Researcher: The target is the sulfurtransferase TusD: MRFALMVTGPAYGTQQASSALQFAQAVLAEGHELSSVFFYREGVYNANQFTSPASDEYDLVRGWQALNETQGVELHICVAAALRRGVADETEAKRLGLSGANLQHGFTLSGLGALAQAALTCDRMVQF

The starting binder is a nanobody, numbered sequentially: EVQLVESGGGLVQAGGSLRLSCVASGILYKKSLLAWYRQPPGNERDWVATIISGKTRYADSVKGRFTVSRDNAKNTLYLQMNSLEPEDTATYYCWDGYRIIWGQGTLVTVSS

This is the structural model for those sequences.
């Protein structure tokens, strides 16, 4: 079964993102496919490389990065939602005259077309 | 609090073998994504190998030379490294994706 995830909750302050990451790992452990995760609204904070959690908190940003690195899961960040919340890649940082980029390695800024395509091509879409 | 401790690093000649171990102080969740990473001197940490539910994946640079495995009864993750090359010189880290924790690392030095 092919899954796609939508994550609307931030890395911390709710359990939405941590639940999503656990679900993603369970999907892969059960032999299903996870092709993409789309981060929208406050979910874009999951891609902020400057995130430094407490020692007793999960490092969700690096947890997501590891899924991309080890399993090839695409991590799509809504570009409009990201820029509105101060998350930018090198291209957008240069275009906007920002002092630097903070998109975590393994994530890609994408438009809502990527979400629509994931929804049309997966067997299940699960929102967190 | 679960901790991961790597061991088995050391100095080895090119073409040699080493077996790394990563022992957890508590139960590793049997469905966890477990991985080995390495950090060459002066470089970023690179992914090496992953095991999840008996399925293994490897970075292209180590395919056919390295084998990842786990022993659930011992809460231990292994990395068998064969045909070692100087480019394999790095600190090797164990990683548990469920808890999102790192081990302290074990240094592997491959001399020519």

Where do they meet?

Modeller: Along the target's helical stretches Leu21 to Glu30 and Arg62 to Gln71, and its loop residues Tyr58 and Asp59. All structures and outcomes here are computed, not measured. Each trial builds on the running best and is compared with it. Substituted residues are the binder's, and their contact partners are the target's.

Researcher: In CDR1, Lys31 packs against Ala29 and forms a salt bridge with Glu30. Does K31Y improve affinity?

Modeller: No, predicted affinity drops. Tyrosine cannot keep the salt bridge, but with no reliable pose the cause is uncertain.

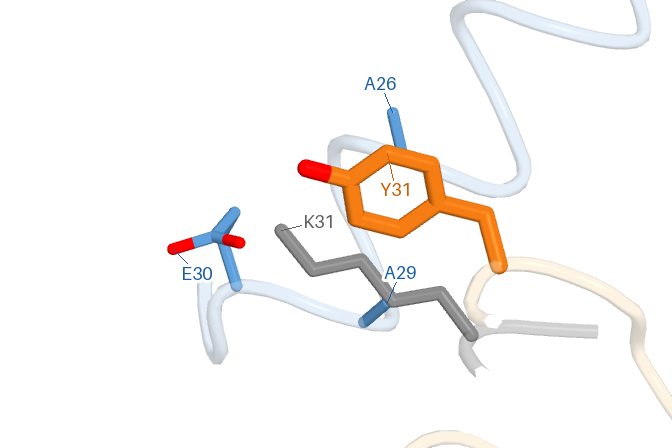
K31Y beside Ala26, Ala29 and Glu30, with the old side chain gray, the new orange and target residues blue. Throughout, dashed lines are the polar contacts of just the one model drawn; a bond that most other predictions lack is treated as absent in the text.

Researcher: Ile100 in CDR3 rests on Tyr58 and Asp59. Is the I100L variant a stronger binder?

Modeller: No, it is predicted to bind about as well. Leucine touches Leu21 and Tyr58, apparently trading one modest contact for another.

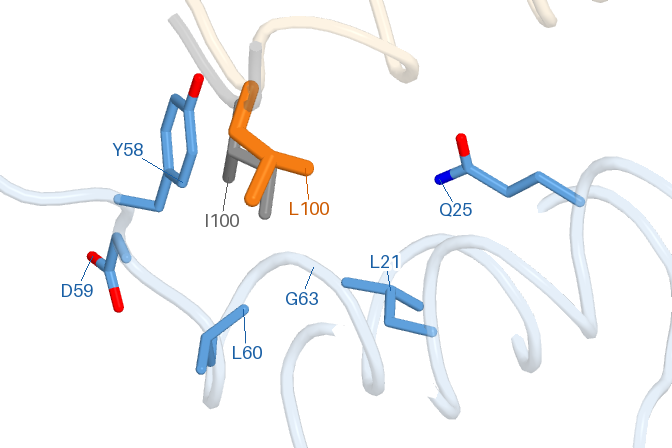
I100L near target Leu21, Tyr58 and Asp59.

Researcher: Arg57 in CDR2 lies against Thr70 and Gln71, hydrogen-bonding to Thr70's backbone. Does R57K/I100T hurt binding?

Modeller: No, it helps greatly in the prediction and becomes the running best. Lys57 keeps only the Gln71 contact, while Thr100 hydrogen-bonds to Asp59's backbone. That exposed backbone may suit a small hydroxyl-bearing side chain, though the two substitutions are not separated.

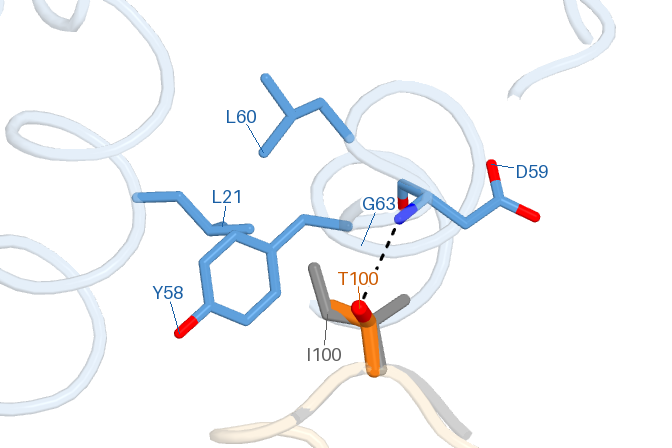
I100T near target Tyr58 and Asp59.

Researcher: Ile52 in CDR2 packs against Leu28 and Ala29, and Arg99 in CDR3 grazes Tyr58. Should I52M/R99F bind worse than the running best?

Modeller: Yes, far worse by prediction. Both keep the same partners, but binder Thr100 swaps its side-chain bond to Asp59 for one between backbones, and binder Ser53 stops packing against Ala29. These shifts may contribute.

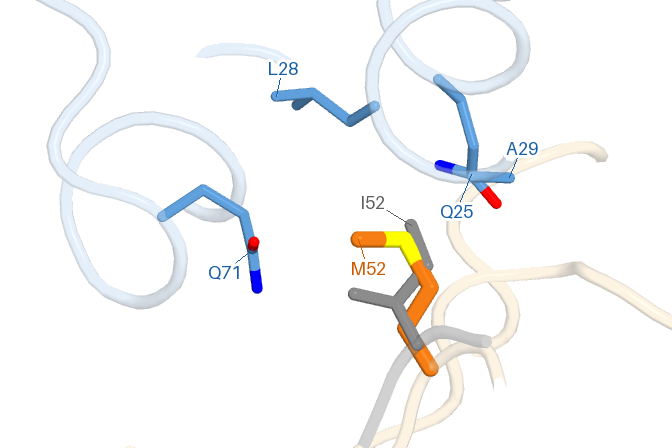
I52M near target Leu28 and Ala29.

Researcher: Tyr98 in CDR3 hydrogen-bonds through its backbone to Gln25, next to the lightly engaged Arg99. Should we expect Y98A/R99P to improve the binder?

Modeller: No, expect a steep decline, with no dependable pose. Losing the ring or constraining the backbone with proline could disturb CDR3.

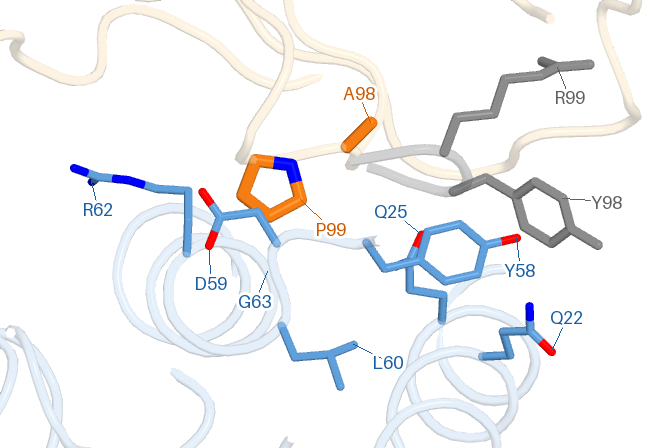
Y98A/R99P laid onto the earlier pose, near target Gln22, Gln25 and Tyr58.

Researcher: Lys31 pairs with Glu30, Lys57 touches Gln71, and Tyr98 bonds to Gln25. Does K31G/K57R/Y98H improve affinity?

Modeller: No, predicted affinity is steady. Arg57 regains the Thr70 bond, while Gly31 and His98 hardly reach the target. Unless these effects cancel, the salt bridge is dispensable and the earlier gain owes more to binder Thr100.

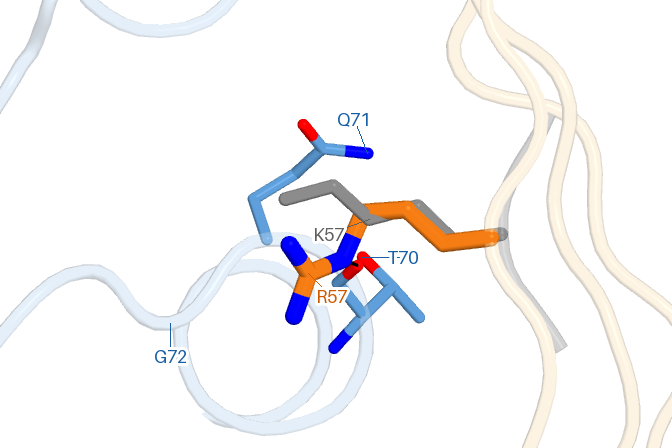
K57R near target Thr70 and Gln71.

Researcher: In CDR2, Ser53 bonds to Ala29's backbone and Gly54 has no steady partner. Thr100 holds Asp59. Is S53A/G54S/T100L stronger?

Modeller: No, it is predicted to be much weaker. Ala53 only brushes Ala29, Ser54 finds no partner, and Leu100 packs against Leu21, Tyr58 and Leu60. That packing probably cannot replace threonine's hydrogen bond, though any of the three could contribute.

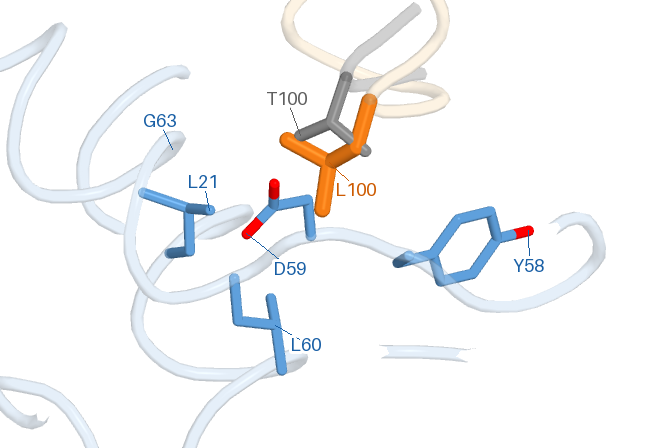
T100L near target Leu21, Tyr58, Asp59 and Leu60.

Researcher: Trp95 in CDR3 covers Gly63 and Ala66. Does W95P hurt binding?

Modeller: Yes, predicted binding suffers badly, and no convincing pose emerges. These small residues leave room for a broad ring against the helix. Proline likely leaves that space empty and may distort the loop's base.

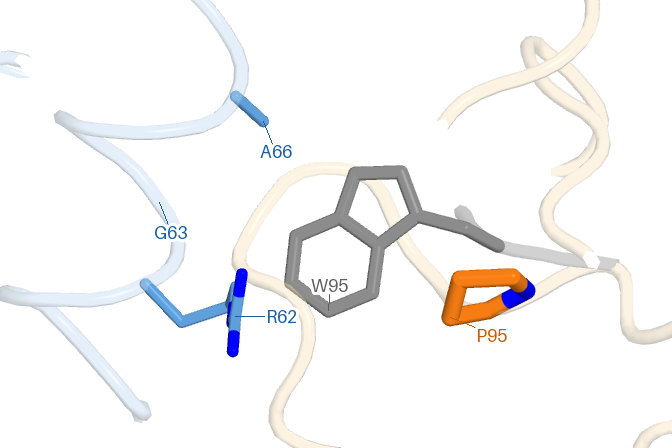
W95P laid onto the earlier pose, near target Arg62, Gly63 and Ala66.

Researcher: Ser53 both packs against Ala29 and bonds to its backbone. Should S53G bind worse than the running best?

Modeller: No, it should bind better, and it is carried forward. Gly53 scarcely meets Ala29, but binder Lys31 now reaches Ala26, and binder Leu33 gains packing and a backbone hydrogen bond with Gln25. Removing the side chain seems to let CDR1 settle against the helix.

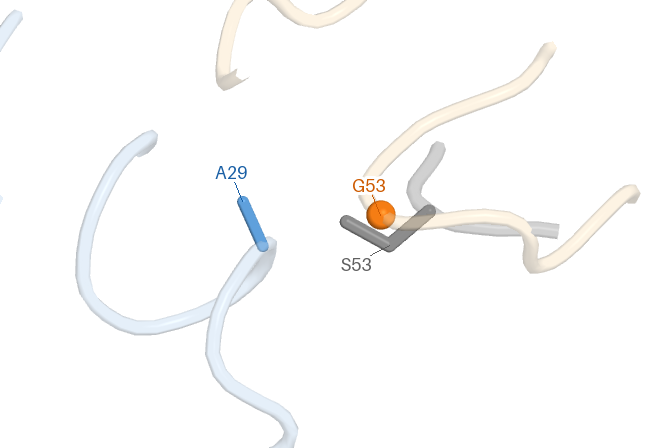
S53G beside target Ala29.

Researcher: Thr50 in CDR2 rests on Thr70, Gly97 in CDR3 bonds through its backbone to Gln25, and Thr100 holds Asp59. Should we expect T50Q/G97Y/T100I to improve things?

Modeller: No, expect a large decline, without a trustworthy pose. Larger residues at 50 and 97 may crowd the interface, and isoleucine lacks threonine's hydroxyl.

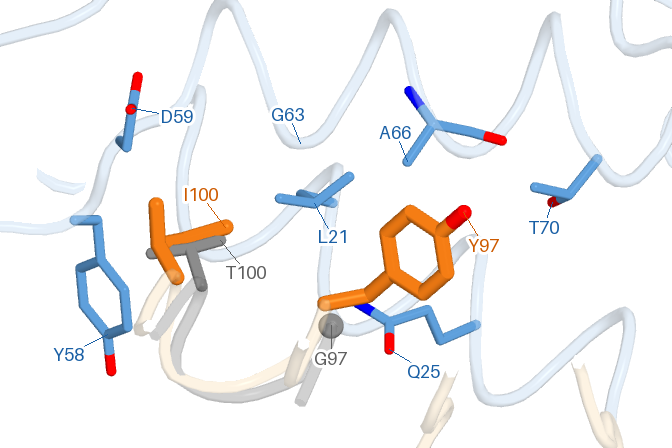
T100I/G97Y laid onto the earlier pose, near target Gln25, Tyr58 and Asp59.

Researcher: Leu33 in CDR1 touches Gln25 and Gln71, Trp95 covers Gly63 and Ala66, and Thr100 holds Asp59. Does L33M/W95Y/T100L improve affinity?

Modeller: No, predicted affinity drops sharply. Met33 trades Gln71 for Ala66, Tyr95 no longer covers Gly63, and Leu100 again lacks the Asp59 bond. The smaller ring and missing hydroxyl are both plausible causes.

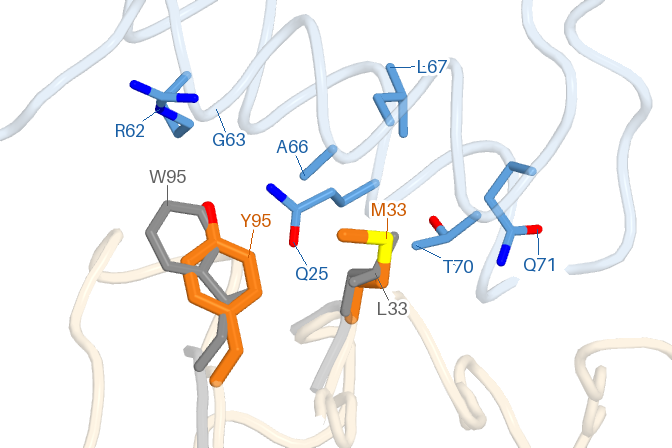
L33M/W95Y near target Gln25, Gly63, Ala66 and Gln71.

Researcher: Ser32 in CDR1 skims Gln25, Ile52 now spans Gln25, Leu28 and Ala29, and Lys57 touches Gln71. Is S32V/I52V/K57S stronger?

Modeller: No, it is modelled as weaker. Val32 adds no contact, Val52 loses Gln25, Ser57 hardly reaches the target, and binder Tyr98 loses its Gln25 bond. The shorter side chains at 52 and 57 probably loosen the fit.

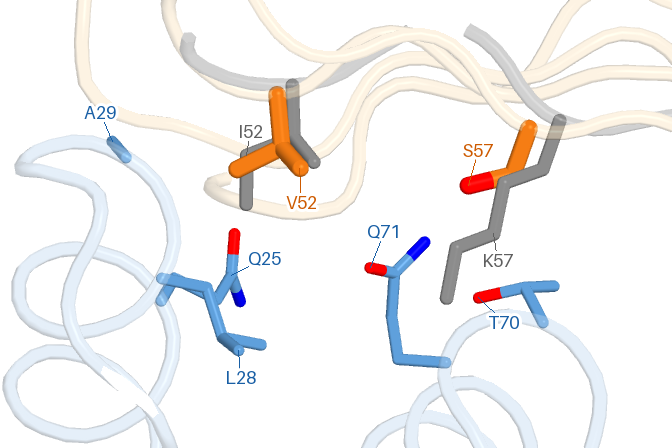
I52V/K57S near target Gln25, Leu28, Ala29, Thr70 and Gln71.

Researcher: Beside Ile52's patch, Gly53 grazes Ala29, while Tyr98 touches Gln22 and bonds to Gln25. Does I52V/G53A/Y98F hurt binding?

Modeller: Yes, predicted binding suffers greatly. Ala53 packs against Ala29, but Val52 and Phe98 make only glancing contact, and the Gln25 bonds from binder positions 33 and 98 disappear. Restoring a side chain at 53 may push CDR1 away, though it is not isolated here.

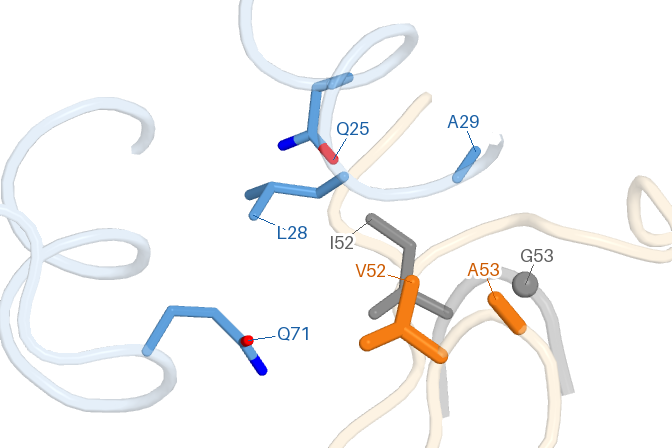
I52V/G53A near target Gln25, Leu28 and Ala29.

Researcher: Lys31 lies along Ala26, Ala29 and Glu30, keeping its salt bridge. Leu33 contacts Gln25 and Gln71, and Lys55 in CDR2 brushes target Gly31. Should K31Y/L33D/K55R bind worse than the running best?

Modeller: No, it should bind better, and it becomes the running best. Tyr31 covers the same three residues without the salt bridge. Asp33 keeps Gln25 and hydrogen-bonds to Thr70 and Gln71, while Arg55 bonds to Leu28's backbone. These polar partners plausibly favor the new side chains. K31Y alone fared worse earlier, so either its effect depends on context or the other substitutions outweigh it.

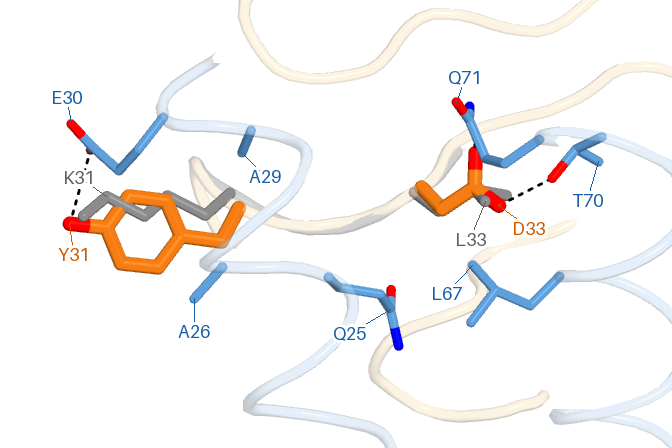
K31Y/L33D near target Gln25, Ala29, Glu30, Thr70 and Gln71.

Researcher: Thr50 still rests on Thr70, and Gly97 bonds to Gln25. Should we expect T50D/G97T to improve the binder?

Modeller: No, expect a marked decline, with no credible pose. Aspartate may be costly to bury, and a branched side chain at 97 may obstruct the backbone's approach to Gln25.

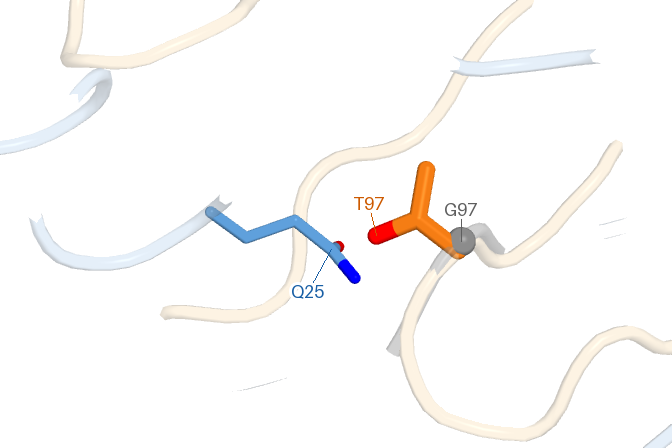
G97T laid onto the earlier pose, beside target Gln25.

Researcher: Tyr31 covers Ala26, Ala29 and Glu30, Tyr98 contacts Gln22 and Gln25, and Thr100 holds Asp59. Does Y31R/Y98L/T100S improve affinity?

Modeller: No, predicted affinity drops steeply. Two rings and threonine's methyl group go together, and without a reliable pose the cause stays open.

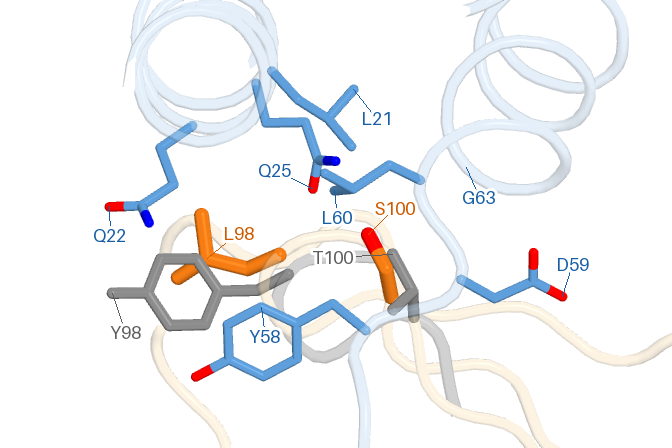
T100S/Y98L near target Gln22, Gln25, Tyr58 and Asp59.

Researcher: Which design is best overall?

Modeller: The one carrying K31Y/L33D/S53G/K55R/R57K/I100T, which has a confident pose and is predicted to bind far better than the start: EVQLVESGGGLVQAGGSLRLSCVASGILYKYSDLAWYRQPPGNERDWVATIIGGRTKYADSVKGRFTVSRDNAKNTLYLQMNSLEPEDTATYYCWDGYRTIWGQGTLVTVSS

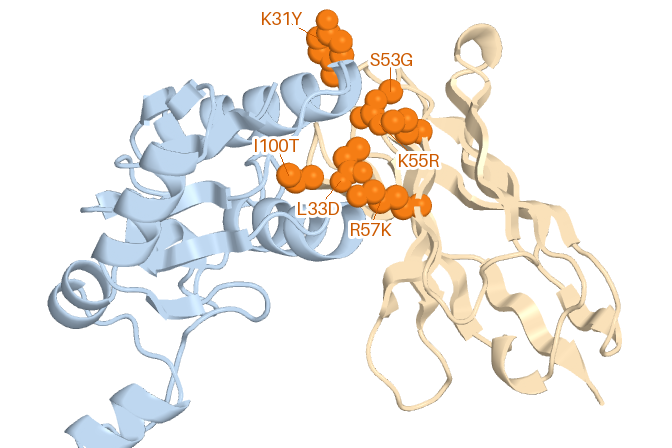
The final complex, with the target pale blue, the binder pale orange and the changed side chains as orange spheres.

Researcher: What does this target want from a binder?

Modeller: The predictions favor hydrogen bonds from the binder's backbone at 33, 97 and 98 to target Gln25, with glycine at binder position 53 apparently making room. They favor polar side chains facing polar partners: Thr100 at Asp59's backbone, Asp33 at Thr70 and Gln71, and Arg55 at Leu28's backbone. Packing comes from binder Trp95 over Gly63 and Ala66, Ile52 over Leu28 and Ala29, and Thr50 with framework Tyr37 and Trp47 around Thr70. The salt bridge to target Glu30 looks optional.

Avoid proline at binder position 95. With less certainty, since these changes come in combinations, avoid replacing the binder's Thr50 or Gly97, shortening Ile52, putting alanine at 53, or exchanging Thr100 for a purely hydrophobic residue.